Substitutions in a nanobody against a YozE SAM-like domain

The binder covers a mostly helical surface of a YozE SAM-like domain-containing protein from Lentilactobacillus, where acidic side chains lie among prolines and other nonpolar residues. All structures and binding effects here are computed, and none has been tested by experiment.

Target sequence: MDFYNWLMRFKDVSLPIGDLARDAKSDRSFPKGNLDWETLEKYIKSVNPQNPELEIVRNAFNYYLAEKSR

Starting nanobody: EVQLVESGGGLVQPGGSLTLSCAASGSISGYGRLAWYRQAPGKKRELVAGISSSRYTYYMDSVKGRFTISRDNAKNSVYLQMNSLRAEDTAVYYCAAIKSFLTNDWYWGQGTLVTVSS

Backbone model:
């Protein structure tokens, strides 16, 4: 399961990860498939270089990696 | 699509307080972020504070502890409580709504002027 599809589990959650999930759902260009944090970070910064929620994205990606490794 | 109207700006002395209000023409519950931006003469528009649909809030460093953003989905309104105002806070303040930070599609109000001067 890639990060995008994993993230969609949270699209109805009233927490910051849910805000991110809803953002990603509305973004036709959001990276799909196997990706690392560096690629995701560059994408986020390319769309909004001063995104105040970059740490929310990093935390979500780290949680995804931890769950994926199980 | 959504129309935003700011109010509450004015002239205030240093150390004073103001409450800015932003009324939306329709439901704000479908907008992922609501925010206040400001623009001083000769400067770029800068993010002051934002609030998400999960009510996560964020502030620029210079206003942390002095400003508070809040939203009232039932009244389709967003507020900025500004305390301990300084001359550097003088700017036109804009209410903004965005569906997603990833698409960067903002809807803007026309602005309300805040002047902090002795």
């Amino acid at each position: 399961m890639d990060f995008y599809n994993w993230l969609m589990r949270f699209k109805d959650v009233s927490l910051p990860i849910g805000d991110l999930a809803r953002d990603a759902k509305s973004d036709r260009s959001f990276p799909k498939g196997n990706l690392d944090w560096e690629t995701l970070e560059k994408y986020i910064k390319s769309v909004n270089p001063q995104n105040p929620e970059l740490e929310i994205v990093r935390n979500a990606f780290n949680y995804y990696l931890a769950e994926k490794s199980r | 699509e959504v129309q935003l109207v700011e109010s509450g700006g004015g002239l205030v002395q240093p150390g004073g307080s103001l409450t800015l209000s932003c009324a939306a023409s329709g439901s704000i519950s479908g907008y992922g972020r609501l925010a206040w931006y400001r623009q001083a003469p000769g400067k770029k528009r800068e993010l002051v504070a934002g609030i998400s649909s999960s009510r996560y809030t964020y502030y620029m460093d210079s206003v942390k502890g002095r400003f508070t953003i809040s939203r009232d989905n039932a009244k389709n309104s967003v507020y900025l409580q500004m305390n301990s105002l300084r001359a550097e806070d003088t700017a036109v303040y804009y209410c903004a709504a965005i569906k997603s930070f990833l698409t960067n599609d903002w809807y803007w109000g026309q602005g309300t002027l805040v002047t902090v001067s002795s």

Numbering is sequential along each chain and follows no antibody scheme. Substitutions are always in the binder, whose binding loops are CDR1, CDR2 and CDR3. Each mutant is made from, and compared with, the best design so far, called the incumbent.

1. Ser52 in CDR2 hydrogen-bonds to and rests against target Asp19, while Lys99 in CDR3 grazes target Asp23. Ser52Thr with Lys99Arg: keep or toss, binding-wise? Result: Either. Predicted binding is about the same, and the incumbent stays. Both new residues repeat the old contacts, plausibly because they preserve a hydroxyl and a positive charge. Binder Arg33 gains packing against target Glu53, while binder Ser100 loses its hydrogen bond.

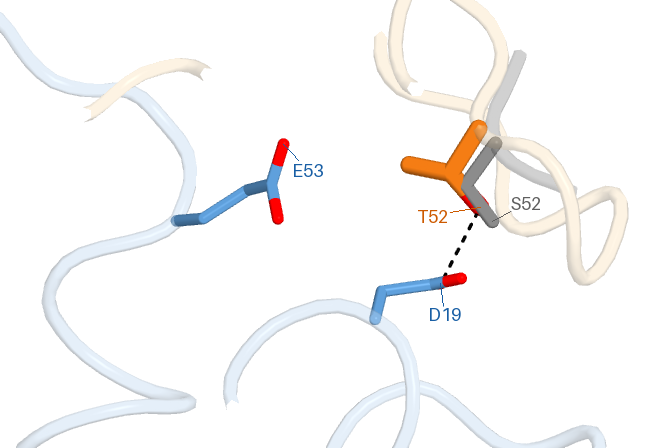
Ser52Thr beside target Asp19 and Glu53, with the old side chain gray, the new one orange and target residues blue. In every panel, a dashed line is a polar contact in that particular model; only those that persist from model to model count as bonds in the text.

2. Arg33 in CDR1 forms salt bridges with target Asp23 and Glu53, and Tyr58 in CDR2 lies against target Pro52. Is Arg33Gly with Tyr58Arg favourable or unfavourable for binding? Result: Unfavourable, by prediction. No reliable bound arrangement emerges. Losing the charge pairing, the ring against proline, or both could be responsible.

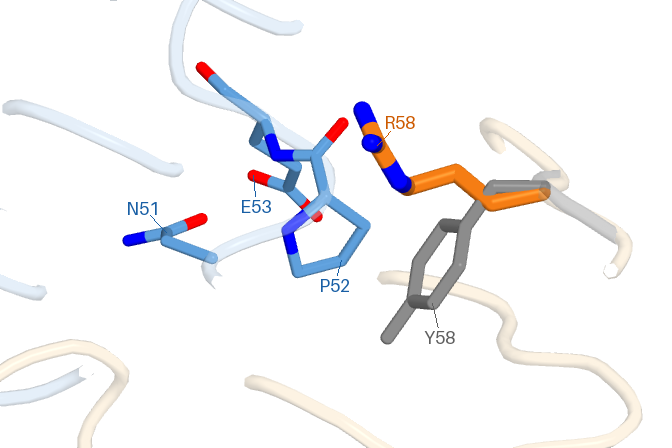
Tyr58Arg, overlaid on the incumbent's pose, near target Asn51, Pro52 and Glu53.

3. Binder Ser52 hydrogen-bonds to target Asp19, and Thr103 in CDR3 touches target Asp27. Does the Ser52Thr, Thr103Arg mutant bind less or more avidly than the incumbent? Result: Less avidly, as modelled, with its placement uncertain. Ser52Thr is tolerated in the first mutant, so suspicion falls on the long arginine, although it is not tested alone.

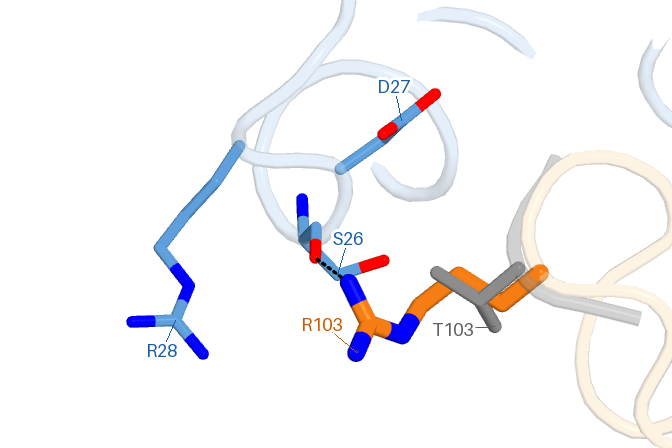
Thr103Arg near target Ser26, Asp27 and Arg28.

4. Ser54 in CDR2 touches target Ser14 and Leu15 and hydrogen-bonds to target Asp19 through both backbone and side chain. Asn104 in CDR3 brushes target Val47 and Asn48. Would Ser54Gly with Asn104Phe disrupt binding? Result: Yes, predicted binding weakens. The complex is poorly defined, but glycine lacks the hydroxyl that serves the aspartate, and phenylalanine may add unwelcome bulk.

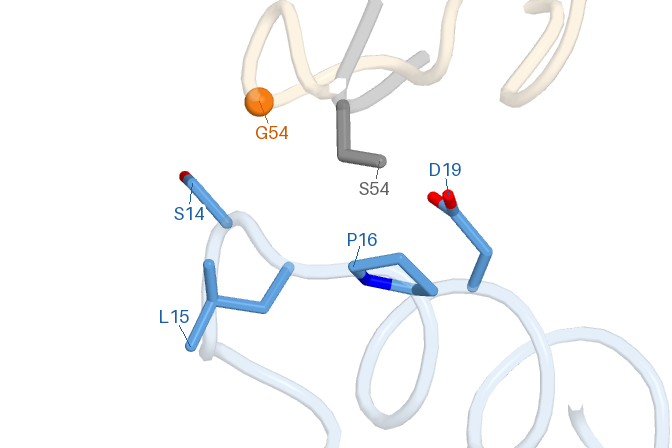
Ser54Gly near target Ser14, Leu15, Pro16 and Asp19.

5. Leu34 in CDR1 has no steady target contact, while binder Tyr58 rests on target Pro52. Leu34Met with Tyr58Asn: keep or toss? Result: Toss; computed binding worsens, and no dependable pose is found. Asparagine may be too small and polar to replace the ring, though an internal effect of the methionine is also possible.

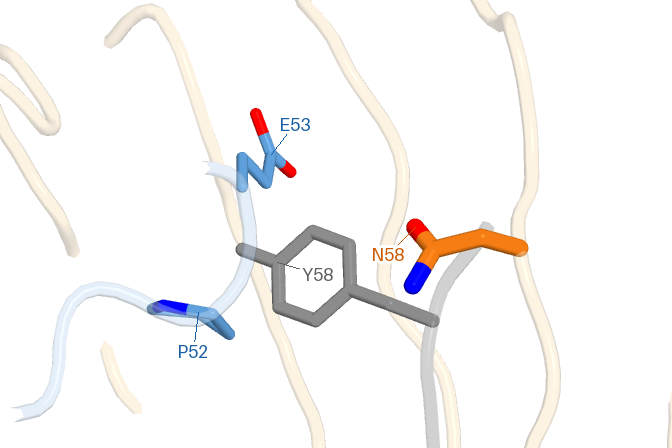
Tyr58Asn near target Pro52 and Glu53.

6. Binder Arg33 pairs with target Asp23 and Glu53, and Phe101 in CDR3 lies against target Pro52 and Glu53. Is Arg33Lys with Phe101Val favourable or unfavourable? Result: Unfavourable in the prediction, with contacts unresolved. Keeping the positive charge is not enough here. Lysine's different geometry or valine's short reach may be the cost.

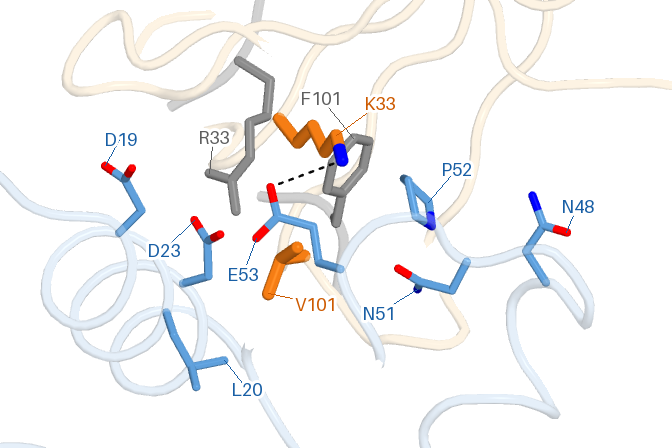
Phe101Val and Arg33Lys near target Asp23, Pro52 and Glu53.

7. Binder Arg33 bridges target Asp23 and Glu53, and binder Ser52 hydrogen-bonds to target Asp19. Does the Arg33Thr, Ser52Leu mutant bind less or more avidly? Result: Less avidly, by computation, and it cannot be placed with confidence. Threonine probably falls short of the acids, and leucine's side chain cannot donate a hydrogen bond.

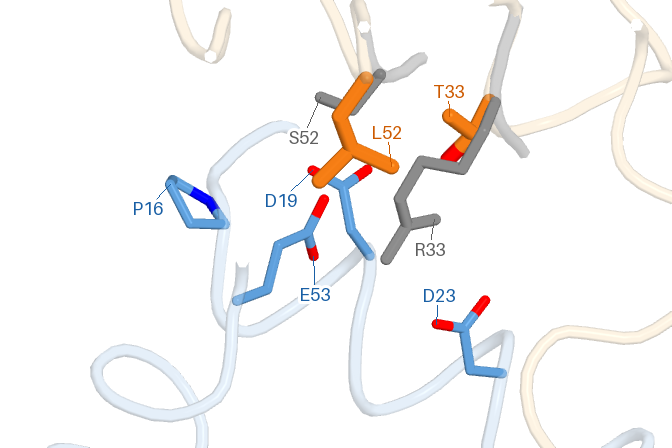
Ser52Leu and Arg33Thr, overlaid on the incumbent's pose, near target Asp19, Asp23 and Glu53.

8. Ser100 in CDR3 touches target Asp23 and hydrogen-bonds to its backbone, while binder Phe101 covers target Pro52 and Glu53. Would Ser100Gly with Phe101Ile disrupt binding? Result: No, modelled binding looks undisturbed, and the incumbent stays. Gly100 only skims target Asp23, and binder Thr103 leaves target Asp27. Ile101 may compensate, bonding to target Asp23 through its backbone and packing against target Asn51 and Glu53.

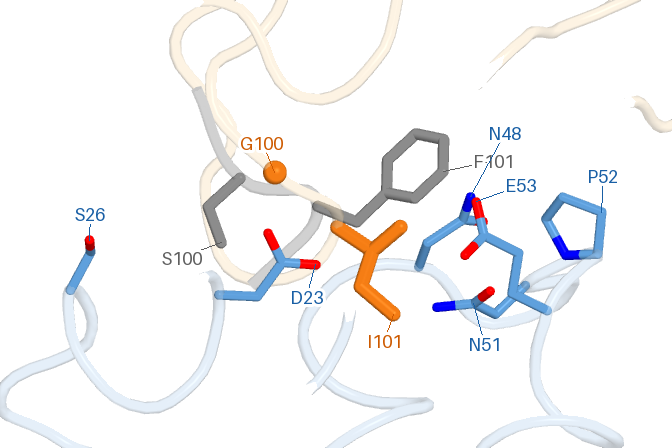
Phe101Ile and Ser100Gly near target Asp23, Asn51 and Glu53.

9. Binder Arg33 pairs with target Asp23 and Glu53, and binder Tyr58 meets target Pro52. Arg33Thr with Tyr58Trp: keep or toss? Result: Toss; predicted binding worsens, leaving no trustworthy pose. Both mutants carrying Arg33Thr fare worse, which suggests threonine is a poor fit, but the larger ring may also contribute.

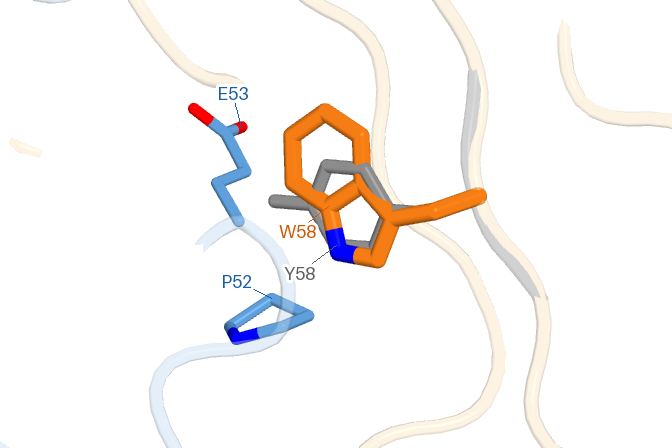
Tyr58Trp, overlaid on the incumbent's pose, near target Pro52 and Glu53.

10. Ser53 in CDR2 hydrogen-bonds to target Asp19, and binder Phe101 sits against target Pro52 and Glu53. Is Ser53Gln with Phe101Met favourable or unfavourable? Result: Strongly favourable, by prediction, and this mutant becomes the incumbent. Gln53 lightly touches target Asp19 and Arg22. Met101 makes backbone hydrogen bonds to target Asp23 and Asn51 and packs against target Asp23 and Glu53. Binder Ser100 loses its hydrogen bond, and binder Thr103 its packing. CDR3 may settle better in this setting, but neither substitution can claim the gain alone.

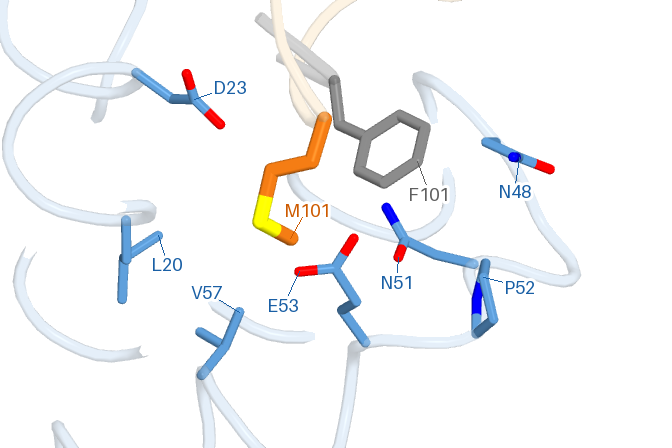
Phe101Met near target Asp23, Asn51, Pro52 and Glu53.

11. Binder Met101 engages target Asp23, Asn51 and Glu53, and binder Asn104 now rests on target Asn48. Does the Met101Phe, Asn104Thr mutant bind less or more avidly? Result: Less avidly, as computed. Phe101 packs against target Asn51, Pro52 and Glu53 without the backbone hydrogen bonds, and Thr104 makes no lasting contact. The missing bonds are a plausible cause.

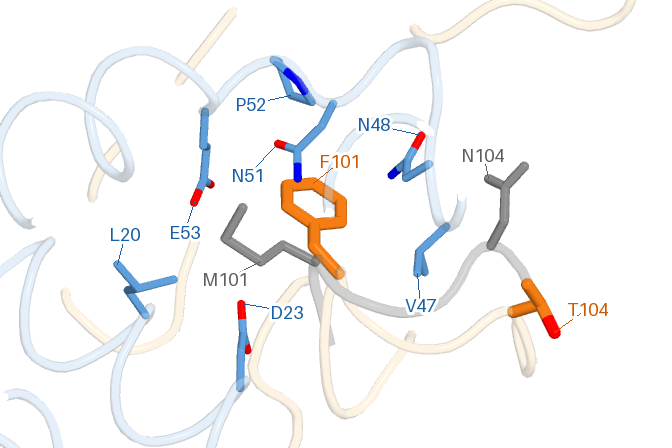
Met101Phe and Asn104Thr near target Asp23, Asn48, Asn51 and Glu53.

12. Binder Arg33 still forms salt bridges with target Asp23 and Glu53, and binder Asn104 touches target Asn48. Would Arg33His with Asn104Thr disrupt binding? Result: No, it enhances predicted binding, and both substitutions carry forward. His33 hydrogen-bonds to target Asp23 and packs against target Glu53, while Thr104 has no steady partner. Binder Ser100 regains its hydrogen bond, and binder Met101 gains target Pro52 but loses its bond to target Asn51. A compact polar ring apparently can serve these acids without salt bridges.

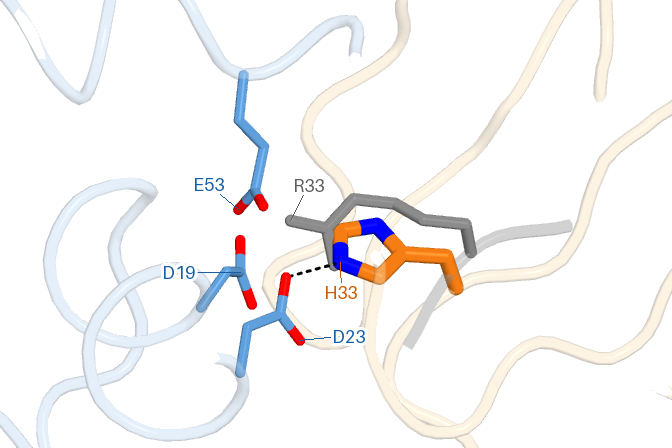
Arg33His near target Asp19, Asp23 and Glu53.

13. Leu102 in CDR3 nestles among target Asp23, Ala24, Asp27, Phe30 and Ile44, and binder Thr103 touches target Asp27. Leu102Asp with Thr103Glu: keep or toss? Result: Toss; modelled binding worsens sharply, with no convincing complex. The new carboxylates probably repel the target's aspartates, and a nonpolar patch loses its partner.

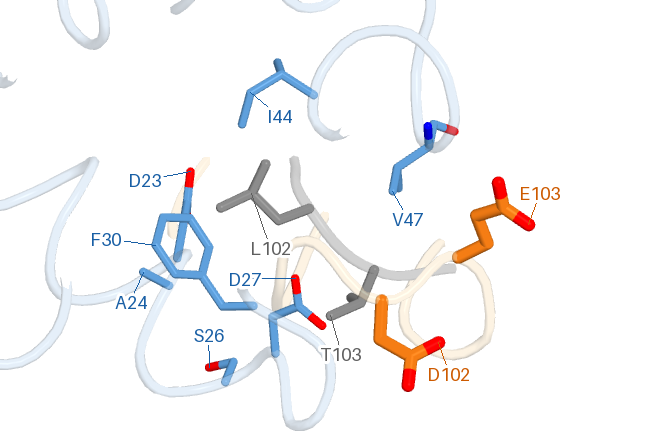
Leu102Asp and Thr103Glu, overlaid on the incumbent's pose, near target Asp23, Asp27 and Phe30.

14. Tyr56 in CDR2 lies against target Pro16 and Ile56, and binder Leu102 fills the patch around target Ala24 and Phe30. Is Tyr56Asp with Leu102Phe favourable or unfavourable? Result: Very unfavourable in the prediction, and the pose is uncertain. Aspartate likely suits tyrosine's nonpolar partners poorly, and phenylalanine may be too bulky for leucine's place.

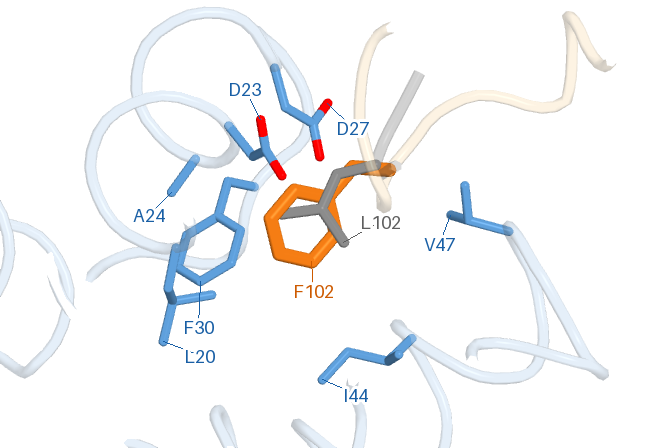
Leu102Phe near target Ala24, Asp27, Phe30 and Ile44.

15. Binder Ser54 fits against target Ser14 and Leu15 while bonding to target Asp19, and binder Thr103 meets target Asp27. Does the Ser54Arg, Thr103Leu mutant bind less or more avidly? Result: Far less avidly, by computation, with no settled placement. Arginine may crowd a close-fitting site despite its complementary charge, and leucine puts a nonpolar group beside an acid.

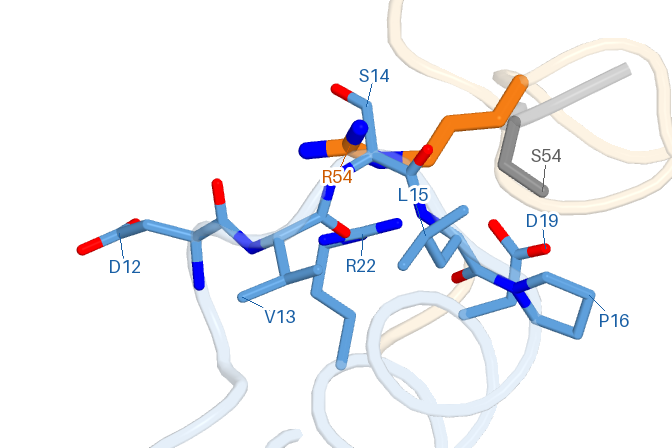
Ser54Arg, overlaid on the incumbent's pose, near target Ser14, Leu15 and Asp19.

16. Binder Gln53 now hydrogen-bonds to target Arg22, and binder Ser100 to the backbone of target Asp23. Would Gln53Trp with Ser100His disrupt binding? Result: Yes, predicted binding is badly disrupted. Trp53 lies against target Ser14 and Arg22, His100 bonds to target Ser26 instead, and binder Leu102 loses target Ala24. The larger side chains may displace the loops, trading good contacts for poorer ones.

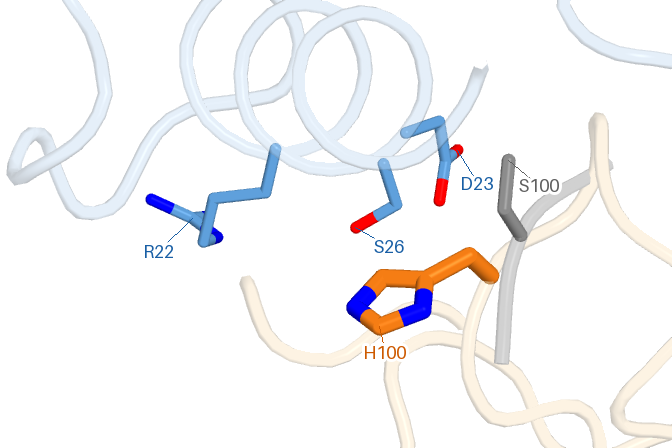
Ser100His near target Arg22, Asp23 and Ser26.

17. Binder Met101 bonds to target Asp23 and touches target Pro52 and Glu53, while binder Leu102 occupies the patch around target Phe30. Met101Lys with Leu102Arg: keep or toss? Result: Toss; computed binding worsens greatly, and no credible pose remains. Even on an acidic surface, positive charge seems unable to replace nonpolar packing.

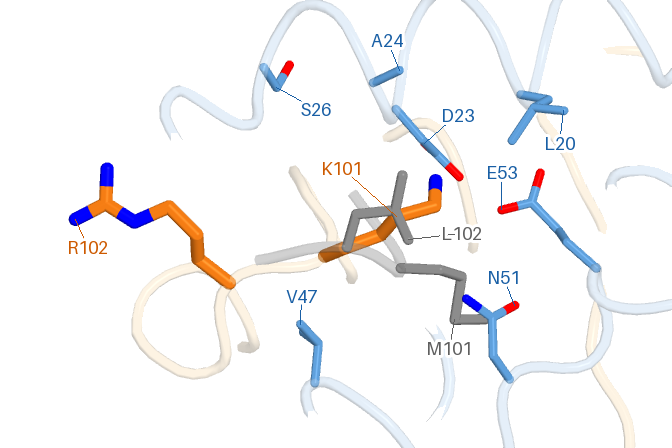
Leu102Arg and Met101Lys, overlaid on the incumbent's pose, near target Asp23, Ala24 and Glu53.

18. Gly30 in CDR1 has no steady target contact, while binder Met101 engages target Asp23, Pro52 and Glu53. Is Gly30Ile with Met101Phe favourable or unfavourable? Result: Favourable, as modelled, and this mutant becomes the incumbent. Phe101 packs against target Asn51, Pro52 and Glu53 and, unlike in mutant 11, keeps the backbone hydrogen bond to target Asp23. Binder Tyr58 gains target Glu53 and Ile56, and binder Thr103 gains target Ser26, though binder Leu102 loses target Ile44. Ile30 makes no lasting contact, so contacts cannot explain any part it plays. Phenylalanine's value may depend on its surroundings, which now include binder His33.

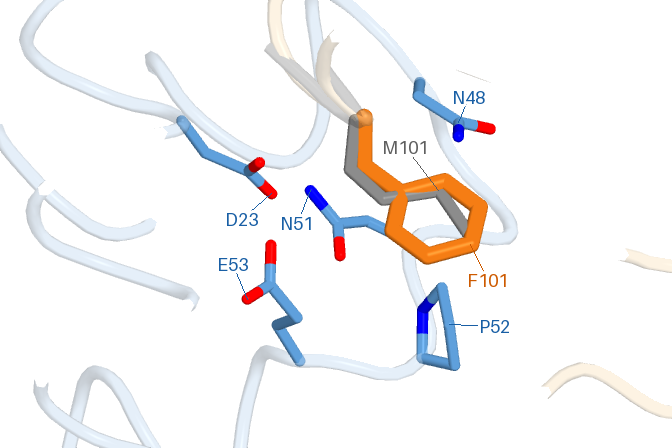
Met101Phe near target Asp23, Asn51, Pro52 and Glu53.

19. Binder Ser100 bonds to the backbone of target Asp23, and binder Thr103 touches target Ser26 and Asp27. Does the Ser100Lys, Thr103Glu mutant bind less or more avidly? Result: Far less avidly, by prediction, with its position unresolved. Lysine may be too long for serine's site, and target Asp27 may repel the glutamate.

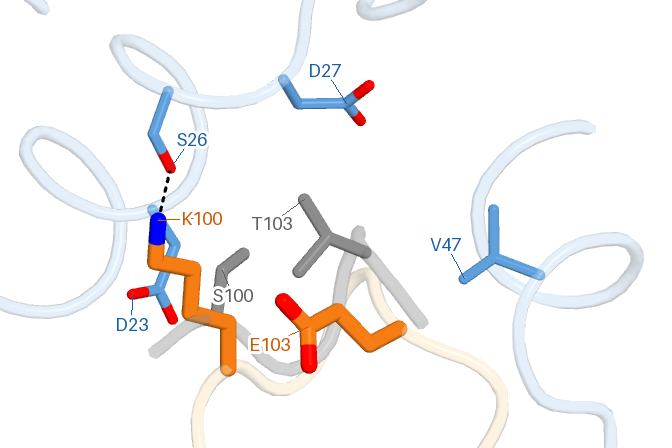
Ser100Lys and Thr103Glu near target Asp23, Ser26 and Asp27.

The best design is mutant 18, predicted to bind far better than the start and modelled with a confident interface. It carries Gly30Ile, Arg33His, Ser53Gln and Asn104Thr, with position 101 back at phenylalanine.

Final sequence: EVQLVESGGGLVQPGGSLTLSCAASGSISIYGHLAWYRQAPGKKRELVAGISQSRYTYYMDSVKGRFTISRDNAKNSVYLQMNSLRAEDTAVYYCAAIKSFLTTDWYWGQGTLVTVSS

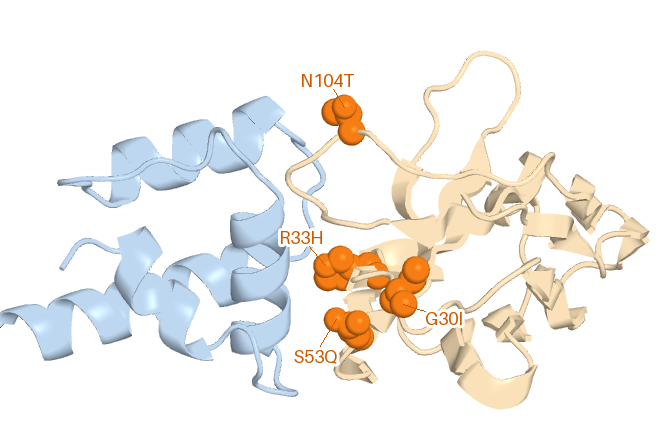
The final complex, with the target pale blue, the binder pale orange and side chains that differ from the start as orange spheres.

Because the substitutions come in pairs, the preferences of single positions are inferences. In CDR2, the predictions favour small hydroxyl side chains at 52 and 54 for target Asp19, glutamine at 53 for target Arg22, and tyrosines at 56 and 58 against target Pro16, Pro52 and Ile56. At binder position 33, they favour a hydrogen-bond donor that fits between target Asp23 and Glu53, with histidine in the best design.

In CDR3, they favour a small residue at 100 and phenylalanine or methionine at 101, depending on context, with its backbone bonded to target Asp23. Leucine at 102 suits the patch around target Ala24 and Phe30, and threonine at 103 suits target Ser26 and Asp27. The predictions argue against bulk at 54 or 100, loss of either tyrosine ring, and charges of either sign at 101 to 103.